Designing a minibinder against a Rieske iron-sulfur subunit

Our target is the iron-sulfur subunit of ubiquinol-cytochrome c reductase from Betaproteobacteria, part of the respiratory electron transport chain. The site combines a helical stretch, running from arginines into small and hydrophobic residues, with several loops and a little strand.

Here is the target: MAHPERLHTPSSRLSTTFMNDDPSHRPQRRRLQVLAGICAIGTGVGAARYLTGHTRPPTGNPVATDLADLQPGKLRVLDWQGRTLWILRRTAEEVSALADHESELIDPHCQHSLQPENCRNRHRSLHPNVFVAIGQCTHQGCTPQLRNGPGVRSEFLCPCHTSRFDLAGRVFRSGPAPANLVIPVYRLDGDNRVVIGEA

We start from this 84-residue, three-helix binder: NEDKELMAREKAAYEEAKAYAISAAEKQPDTEQIRDFKEDRDILIELADKAKAAGDDAAFREIIITFARLVIRFKIDNGLMNPQ

Here is the predicted structure of the unmutated complex.
């Protein structure tokens, strides 16, 4: 087998692009780690191990906000890193309903979406009642609109091409969006304070 | 069947994402973040090609799903998720 040197495999032409970066050999080491993972298993497991790099959820530029005045069922909208950032305090009914429609979702177990690992759960959150997401549709970036209340099936509805997401941001099969909404890195400081962009 | 339909959708999404990732990255500034994206893009495309040539559908599927995550993150990081 070709040794790790330069990875002059069929991708060598492509490798020259990232070899310009710096003398730290970081791009070459990442390439070797990806190739080793793929070769060692011969299935999709190597691709999953690749997720240690650029597929991390967005982070940095920490912004803190107090949630004491955010009522159940209400959405707070912030600007974070030039993007629309959502914080939804979910009602108990909204949380329990997340289990009811998983067969209609493209990725119900969040295997192919961007979220912190401790948010890879049915609620896609650190606490079931507090949902944090980047409010951009994964189709073309329009801002979906929260539809909730008595007698309606709660969702985020994108007005541009009718993509639909549940209240954990998981995408329904019915629209063009290919992936669940992106969850940034954040932490909770007690019951009523969230810091976006920092664990 | 349901699995076959899902895989067909994933393959179609991959071809669209691949075409986009090749053209869009060349329009961005030459930063470390863009170079890292290009490296990962090129590795995954090559691995997808190899898995396809080997007839390894499971590996191919995992690689193209990983590619989709990469492209979505790229669009978000660079403000490219806006309507046309």
């Amino acid at each position: 087998m070709a040794h790790p040197e330069r990875l002059h495999t069929p991708s060598s032409r492509l490798s020259t692009t990232f070899m310009n970066d710096d003398p730290s050999h970081r791009p070459q080491r990442r390439r070797l780690q990806v190739l080793a993972g793929i070769c060692a298993i011969g299935t999709g497991v190597g691709a999953a191990r690749y997720l240690t790099g650029h597929t991390r959820p967005p982070t940095g530029n920490p912004v803190a906000t107090d949630l004491a005045d955010l009522q159940p069922g209400k959405l707070r909208v912030l600007d974070w890193q030039g993007r629309t950032l959502w914080i939804l305090r979910r009602t108990a009914e909204e949380v329990s309903a997340l289990a009811d429609h998983e067969s209609e979702l493209i990725d119900p177990h969040c295997q192919h979406s961007l979220q912190p690992e401790n948010c890879r759960n049915r609620h896609r959150s650190l606490h079931p009642n507090v949902f944090v997401a980047i409010g951009q549709c994964t189709h073309q970036g329009c801002t979906p609109q929260l539809r909730n209340g008595p007698g309606v099936r709660s969702e985020f509805l994108c007005p541009c091409h009718t993509s639909r997401f549940d209240l954990a941001g998981r995408v329904f099969r019915s629209g063009p969006a290919p992936a669940n909404l992106v969850i940034p890195v954040y932490r909770l400081d007690g019951d009523n304070r969230v810091v976006i962009g920092e664990a | 069947n349901e699995d076959k339909e899902l895989m067909a959708r994933e393959k179609a999404a991959y071809e669209e994402a691949k075409a986009y990732a090749i053209s869009a990255a060349e329009k961005q500034p030459d930063t470390e973040q863009i170079r890292d994206f290009k490296e990962d893009r090129d590795i995954l495309i090559e691995l997808a090609d190899k898995a396809k040539a080997a007839g390894d559908d499971a590996a191919f599927r995992e690689i193209i799903i990983t590619f989709a995550r990469l492209v979505i993150r790229f669009k978000i990081d660079n403000g490219l998720m806006n309507p046309q």

All structures and binding effects here are computed, not measured, and may be mistaken. Each variant makes substitutions in the best binder so far, which we call the baseline.

We begin with Asp36Glu, in helix 2, and predicted binding is essentially unchanged. Both acids form a salt bridge with target Arg30, so the pairing seems to tolerate an extra methylene. We keep Asp36.

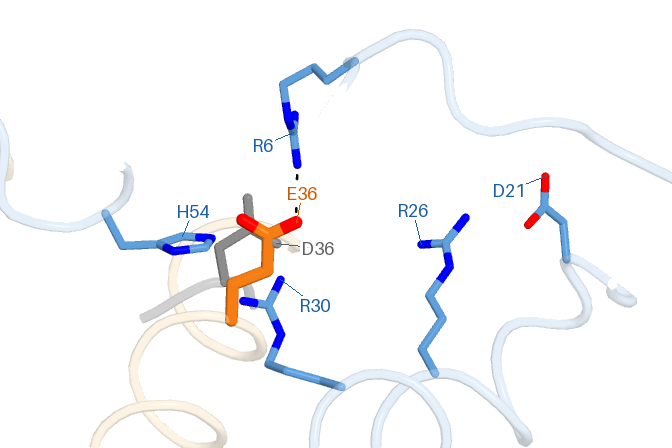
Asp36Glu near target Arg26 and Arg30, with the old side chain gray, the new one orange and target residues blue. Each close-up shows one of several predicted models, with close polar atoms joined by dashes; a bond that most other predictions lack is treated as absent in the text.

Next, Asp36Leu with Ile72His in helix 3 comes out behind in the prediction. Leucine cannot keep the salt bridge to target Arg30, and histidine brings polarity where isoleucine grazes target Thr138, Ala179 and Val182. Either could hurt, but the variant cannot be placed reliably, and we drop both.

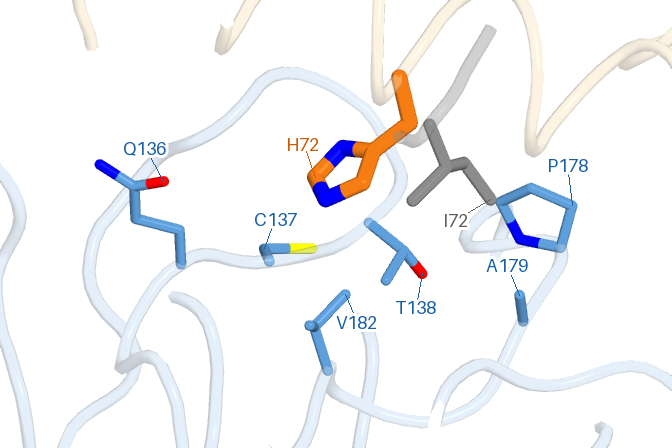
Ile72His beside target Thr138, Ala179 and Val182.

Arg69Glu reverses a charge in helix 3, and the modelled interaction holds level. Arginine lies against target Thr55 and hydrogen-bonds to the backbone of Gln111 and Ser113; glutamate instead rests on target His112. The binder shifts, and its Glu16 gains a hydrogen bond to target His139, which may compensate. The baseline stays.

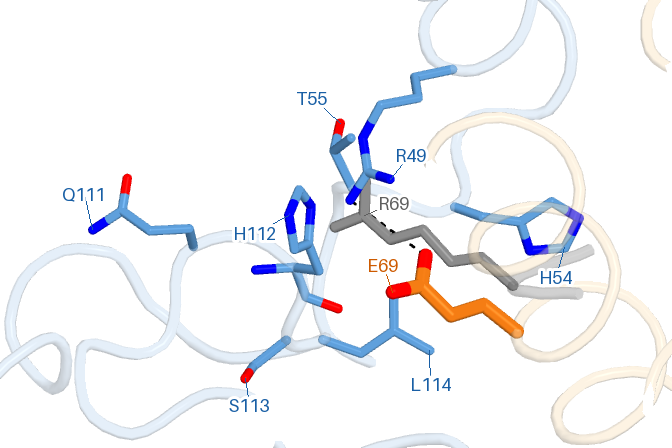
Arg69Glu with target Thr55, Gln111, His112 and Ser113.

With Glu46Trp in helix 2 and Ala59Leu in helix 3, predicted binding is weaker. Binder Glu46 has no lasting partner, while Ala59 sits against target Thr43. Added bulk might be the trouble, but without a dependable pose we cannot tell. Neither is kept.

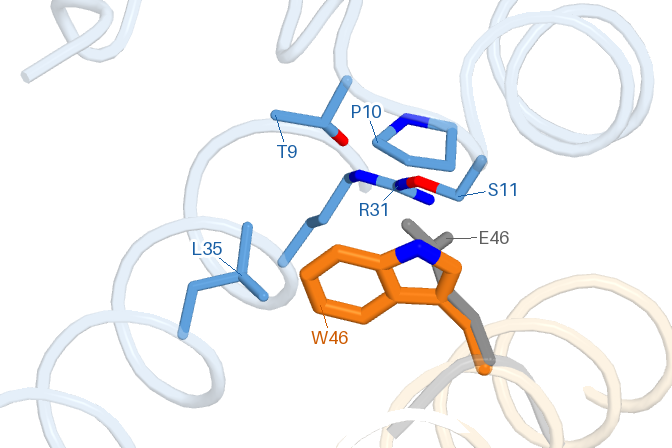
Glu46Trp, overlaid on the baseline pose, near target Arg31 and Leu35.

Ile76Val, in helix 3, comes out about even in the prediction. Isoleucine touches target Arg83 and Val182, and its backbone hydrogen-bonds to that arginine. The variant's placement is uncertain, so whether the smaller valine does likewise remains open, and we leave it aside.

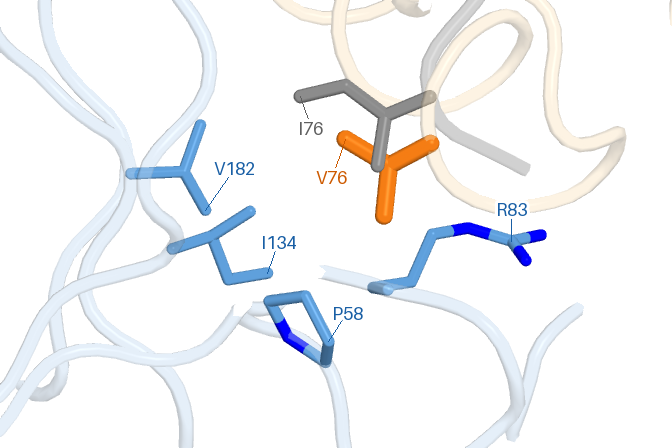
Ile76Val beside target Arg83 and Val182.

Now take Asp3Glu in helix 1 with Arg73Lys and Ile76Leu in helix 3: the modelled interaction gets stronger. Binder position 3 has no steady contact either way. Lysine preserves arginine's hydrogen bond to the target's Arg56 backbone and its packing against Leu114, but leaves His54 and Pro58. Leucine retains isoleucine's partners.

As the pose shifts, binder Ile72 settles against target Thr138 and the backbone of binder Met81 bonds to target Gln136, although binder Asp77 loses its salt bridge to target Arg83. This reseating may explain the gain, but no single substitution can claim it. All three enter the baseline.

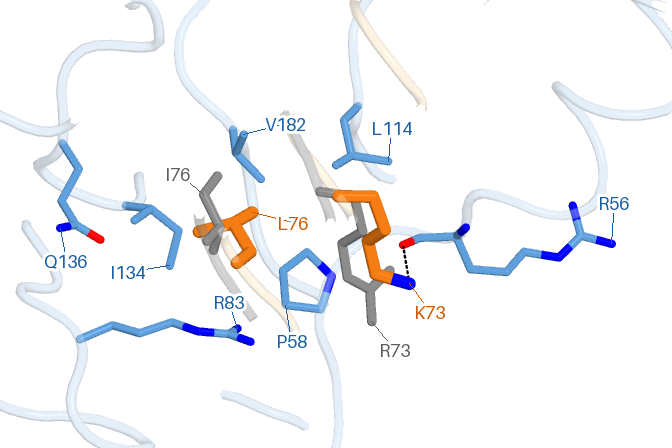
Arg73Lys and Ile76Leu among target Arg56, Arg83, Leu114 and Val182.

Combining Glu16Tyr in helix 1 with Lys75Gln and Leu76Tyr in helix 3 makes predicted binding far weaker. In the baseline, Glu16 brushes target His139 and Gln140, Lys75 hydrogen-bonds to that histidine's backbone, and Leu76 meets target Arg83 and Val182. Changing them together may disrupt this patch, though no trustworthy pose shows how. We discard the set.

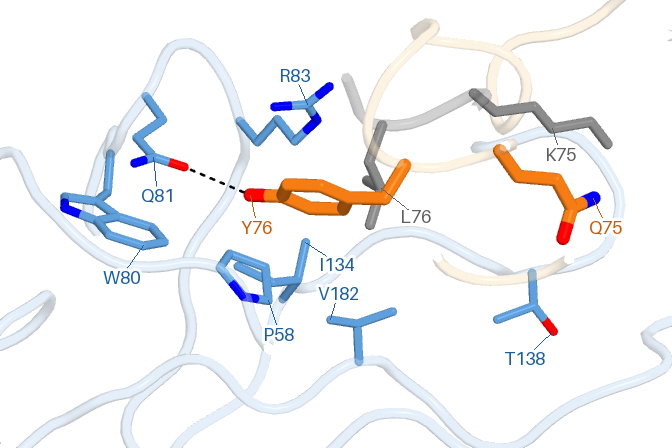
Leu76Tyr and Lys75Gln near target Arg83, Thr138 and Val182.

Glu16Ala with Glu62Gln in helix 3 comes out far behind in the prediction. The binder gives up two negative charges, one at the fringe of the interface and one on a side chain touching target Val45. Those modest contacts do not explain so large a loss, and the new arrangement is unresolved. The baseline stands.

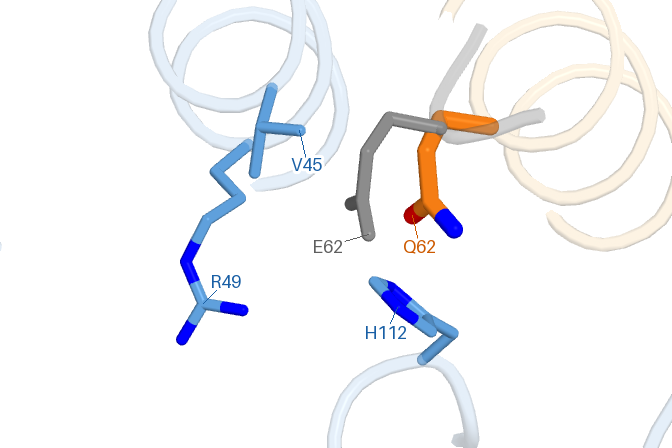
Glu62Gln with target Val45, Arg49 and His112.

With Ile65Leu alone, in helix 3, the modelled interaction gets much stronger. Both isomers lie against target His112, and elsewhere some contacts actually disappear, including that between binder Leu6 and target Ile106. The contacts therefore do not account for the gain. Leucine branches farther from the backbone and generally favors helices, so it may simply fit more comfortably. We carry it forward.

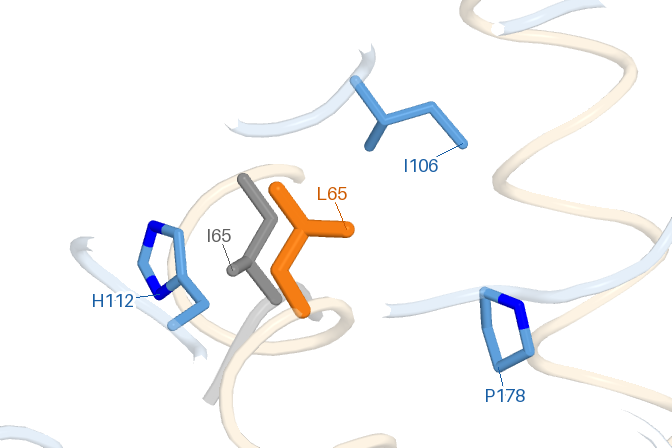
Ile65Leu beside target Ile106, His112 and Pro178.

Pairing Glu16Ser with Arg69Val makes predicted binding stronger. Serine gives up glutamate's glancing contact with target His139 and Gln140. Arginine, in this baseline, hydrogen-bonds to target Thr52 and stretches along His112, Ser113 and Leu114; valine keeps only the histidine. A compact side chain apparently suffices, but these losses do not explain the improvement, and we cannot separate the substitutions. Both join the baseline.

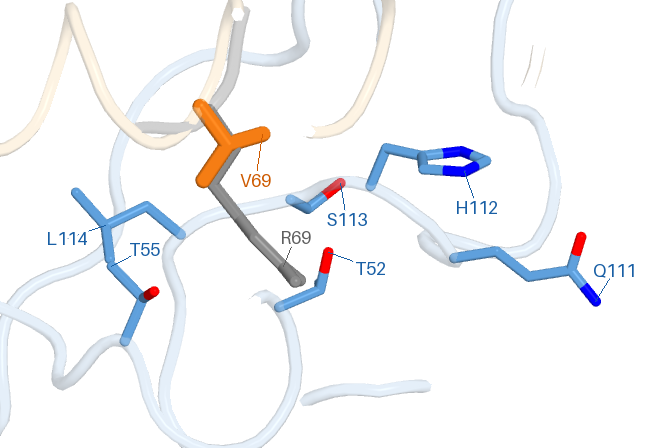
Arg69Val among target Thr52, His112, Ser113 and Leu114.

Glu3Asp, Lys73Gln and, in the binder's terminal loop, Met81Phe together leave the modelled interaction about the same. Aspartate gains a salt bridge to target Arg173. Glutamine keeps the bond to the target's Arg56 backbone but loses Leu114, while phenylalanine holds target Gln136 and trades Gly141 for Thr138. Gains and losses may cancel, and we adopt none.

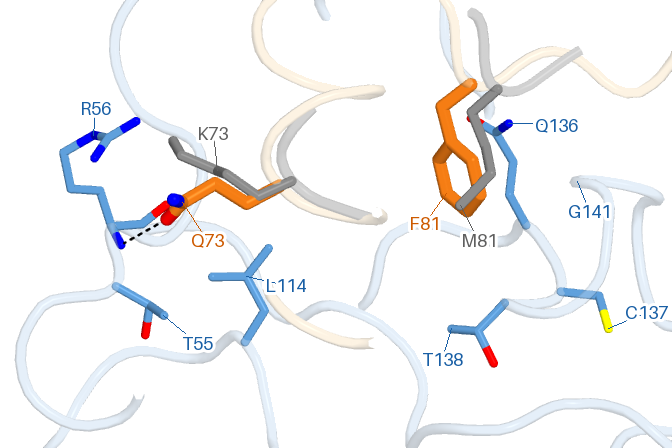
Met81Phe and Lys73Gln with target Arg56, Leu114, Gln136 and Thr138.

Ile63Leu, in helix 3, makes no clear difference to predicted binding. Its contact moves along the target helix from Gly44 to Ala48, plausibly exchanging one small surface for an equivalent one. We retain isoleucine.

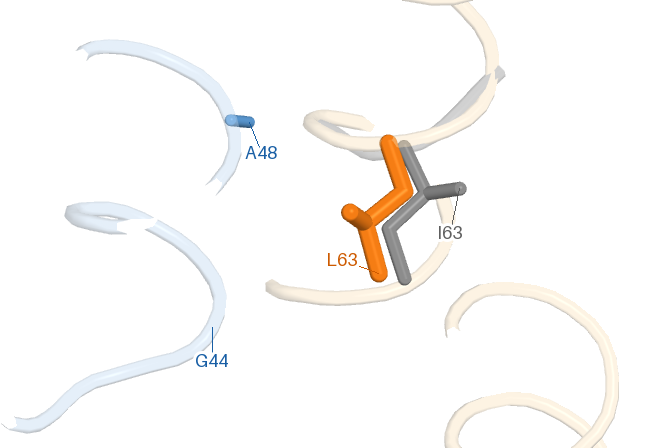
Ile63Leu beside target Gly44 and Ala48.

Next door, Ile64Tyr comes out ahead in the prediction. Isoleucine has no consistent target contact, and tyrosine only skims target Pro178. Aromatic rings can sit well against proline, but that is a thin explanation, especially as binder Arg61 now approaches the like-charged target Arg173. Tyrosine goes into the baseline.

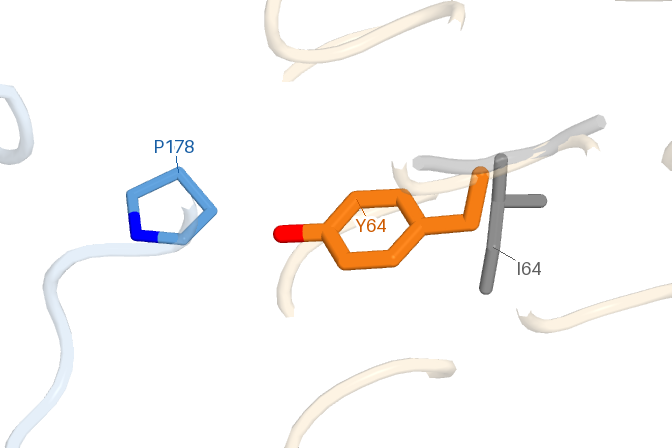
Ile64Tyr near target Pro178.

With Leu76Tyr by itself, predicted binding holds steady. Tyrosine keeps leucine's contacts with target Arg83 and Val182, and also touches Gln136 and hydrogen-bonds to its backbone, without evident benefit. The earlier loss in combination may therefore reflect its companion substitutions or the different baseline. Leucine stays.

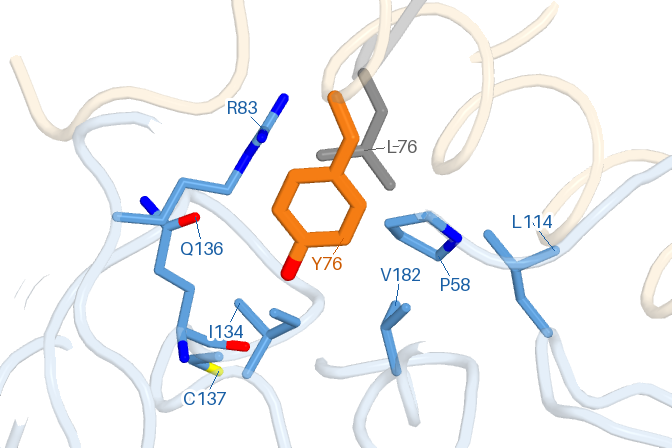
Leu76Tyr among target Arg83, Gln136 and Val182.

Glu62Thr comes out level in the prediction. Glutamate touches target Val45, forms a salt bridge with Arg49 and hydrogen-bonds to His112; threonine meets target Gly42 instead. The binder shifts, bringing its Thr66 and Val69 onto target Leu51 as its Leu44 leaves. Repacking may offset the lost polar contacts. We keep Glu62.

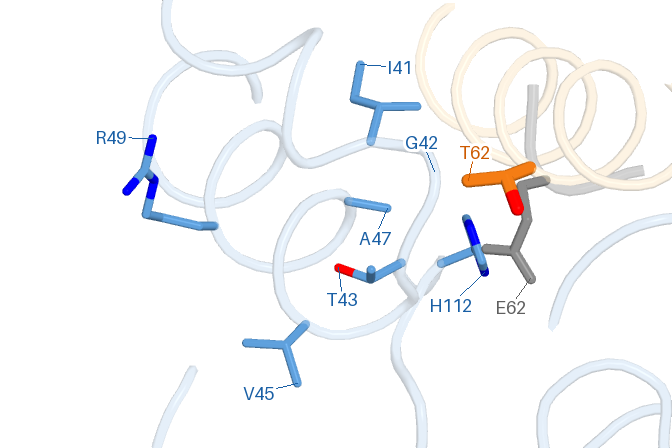
Glu62Thr with target Gly42, Val45, Arg49 and His112.

The best design overall is thus the Ile64Tyr variant, which also carries Asp3Glu, Glu16Ser, Ile65Leu, Arg69Val, Arg73Lys and Ile76Leu. Its predicted binding is far stronger than the starting design's, and its interface is modelled with confidence.

Here is its sequence: NEEKELMAREKAAYESAKAYAISAAEKQPDTEQIRDFKEDRDILIELADKAKAAGDDAAFREIYLTFAVLVIKFKLDNGLMNPQ

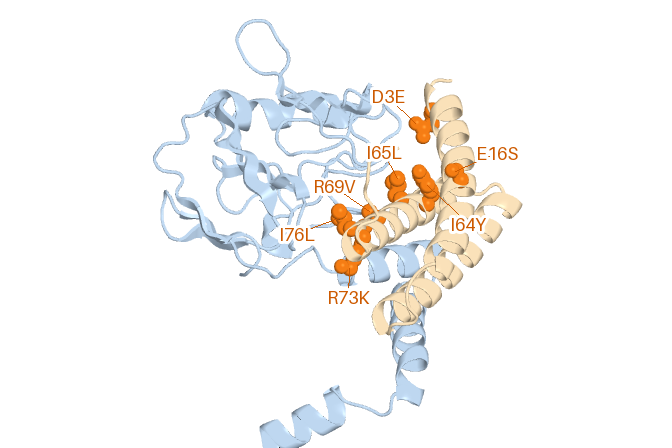
The whole final complex, with the target pale blue, the binder pale orange and side chains that differ from the start as orange spheres.

So what does this target want? The predictions favor a binder whose helix 3 presents aliphatic side chains: Leu65 against target Ile106 and His112, Val69 against target His112 and Leu114, Ile72 against target Thr138, and Leu76 against target Arg83 and Val182. Leucine at binder position 65 and tyrosine at 64 have the clearest individual support. Position 73 appears to suit a donor that reaches the target's Arg56 backbone.

On helix 2, the binder's acidic Glu32, Asp36 and Asp40 meet target Arg26 and Arg30, while its hydrophobic Ile43, Leu44 and Leu47 follow the target helix. In the binder's tail, Met81 holds target Gln136.

The predictions disfavor losing the acid at binder position 36 while making 72 polar, enlarging 46 and 59 together, and especially Glu16Ala with Glu62Gln or Glu16Tyr with Lys75Gln and Leu76Tyr. Those cautions apply to the combinations, since we cannot assign the losses to individual substitutions.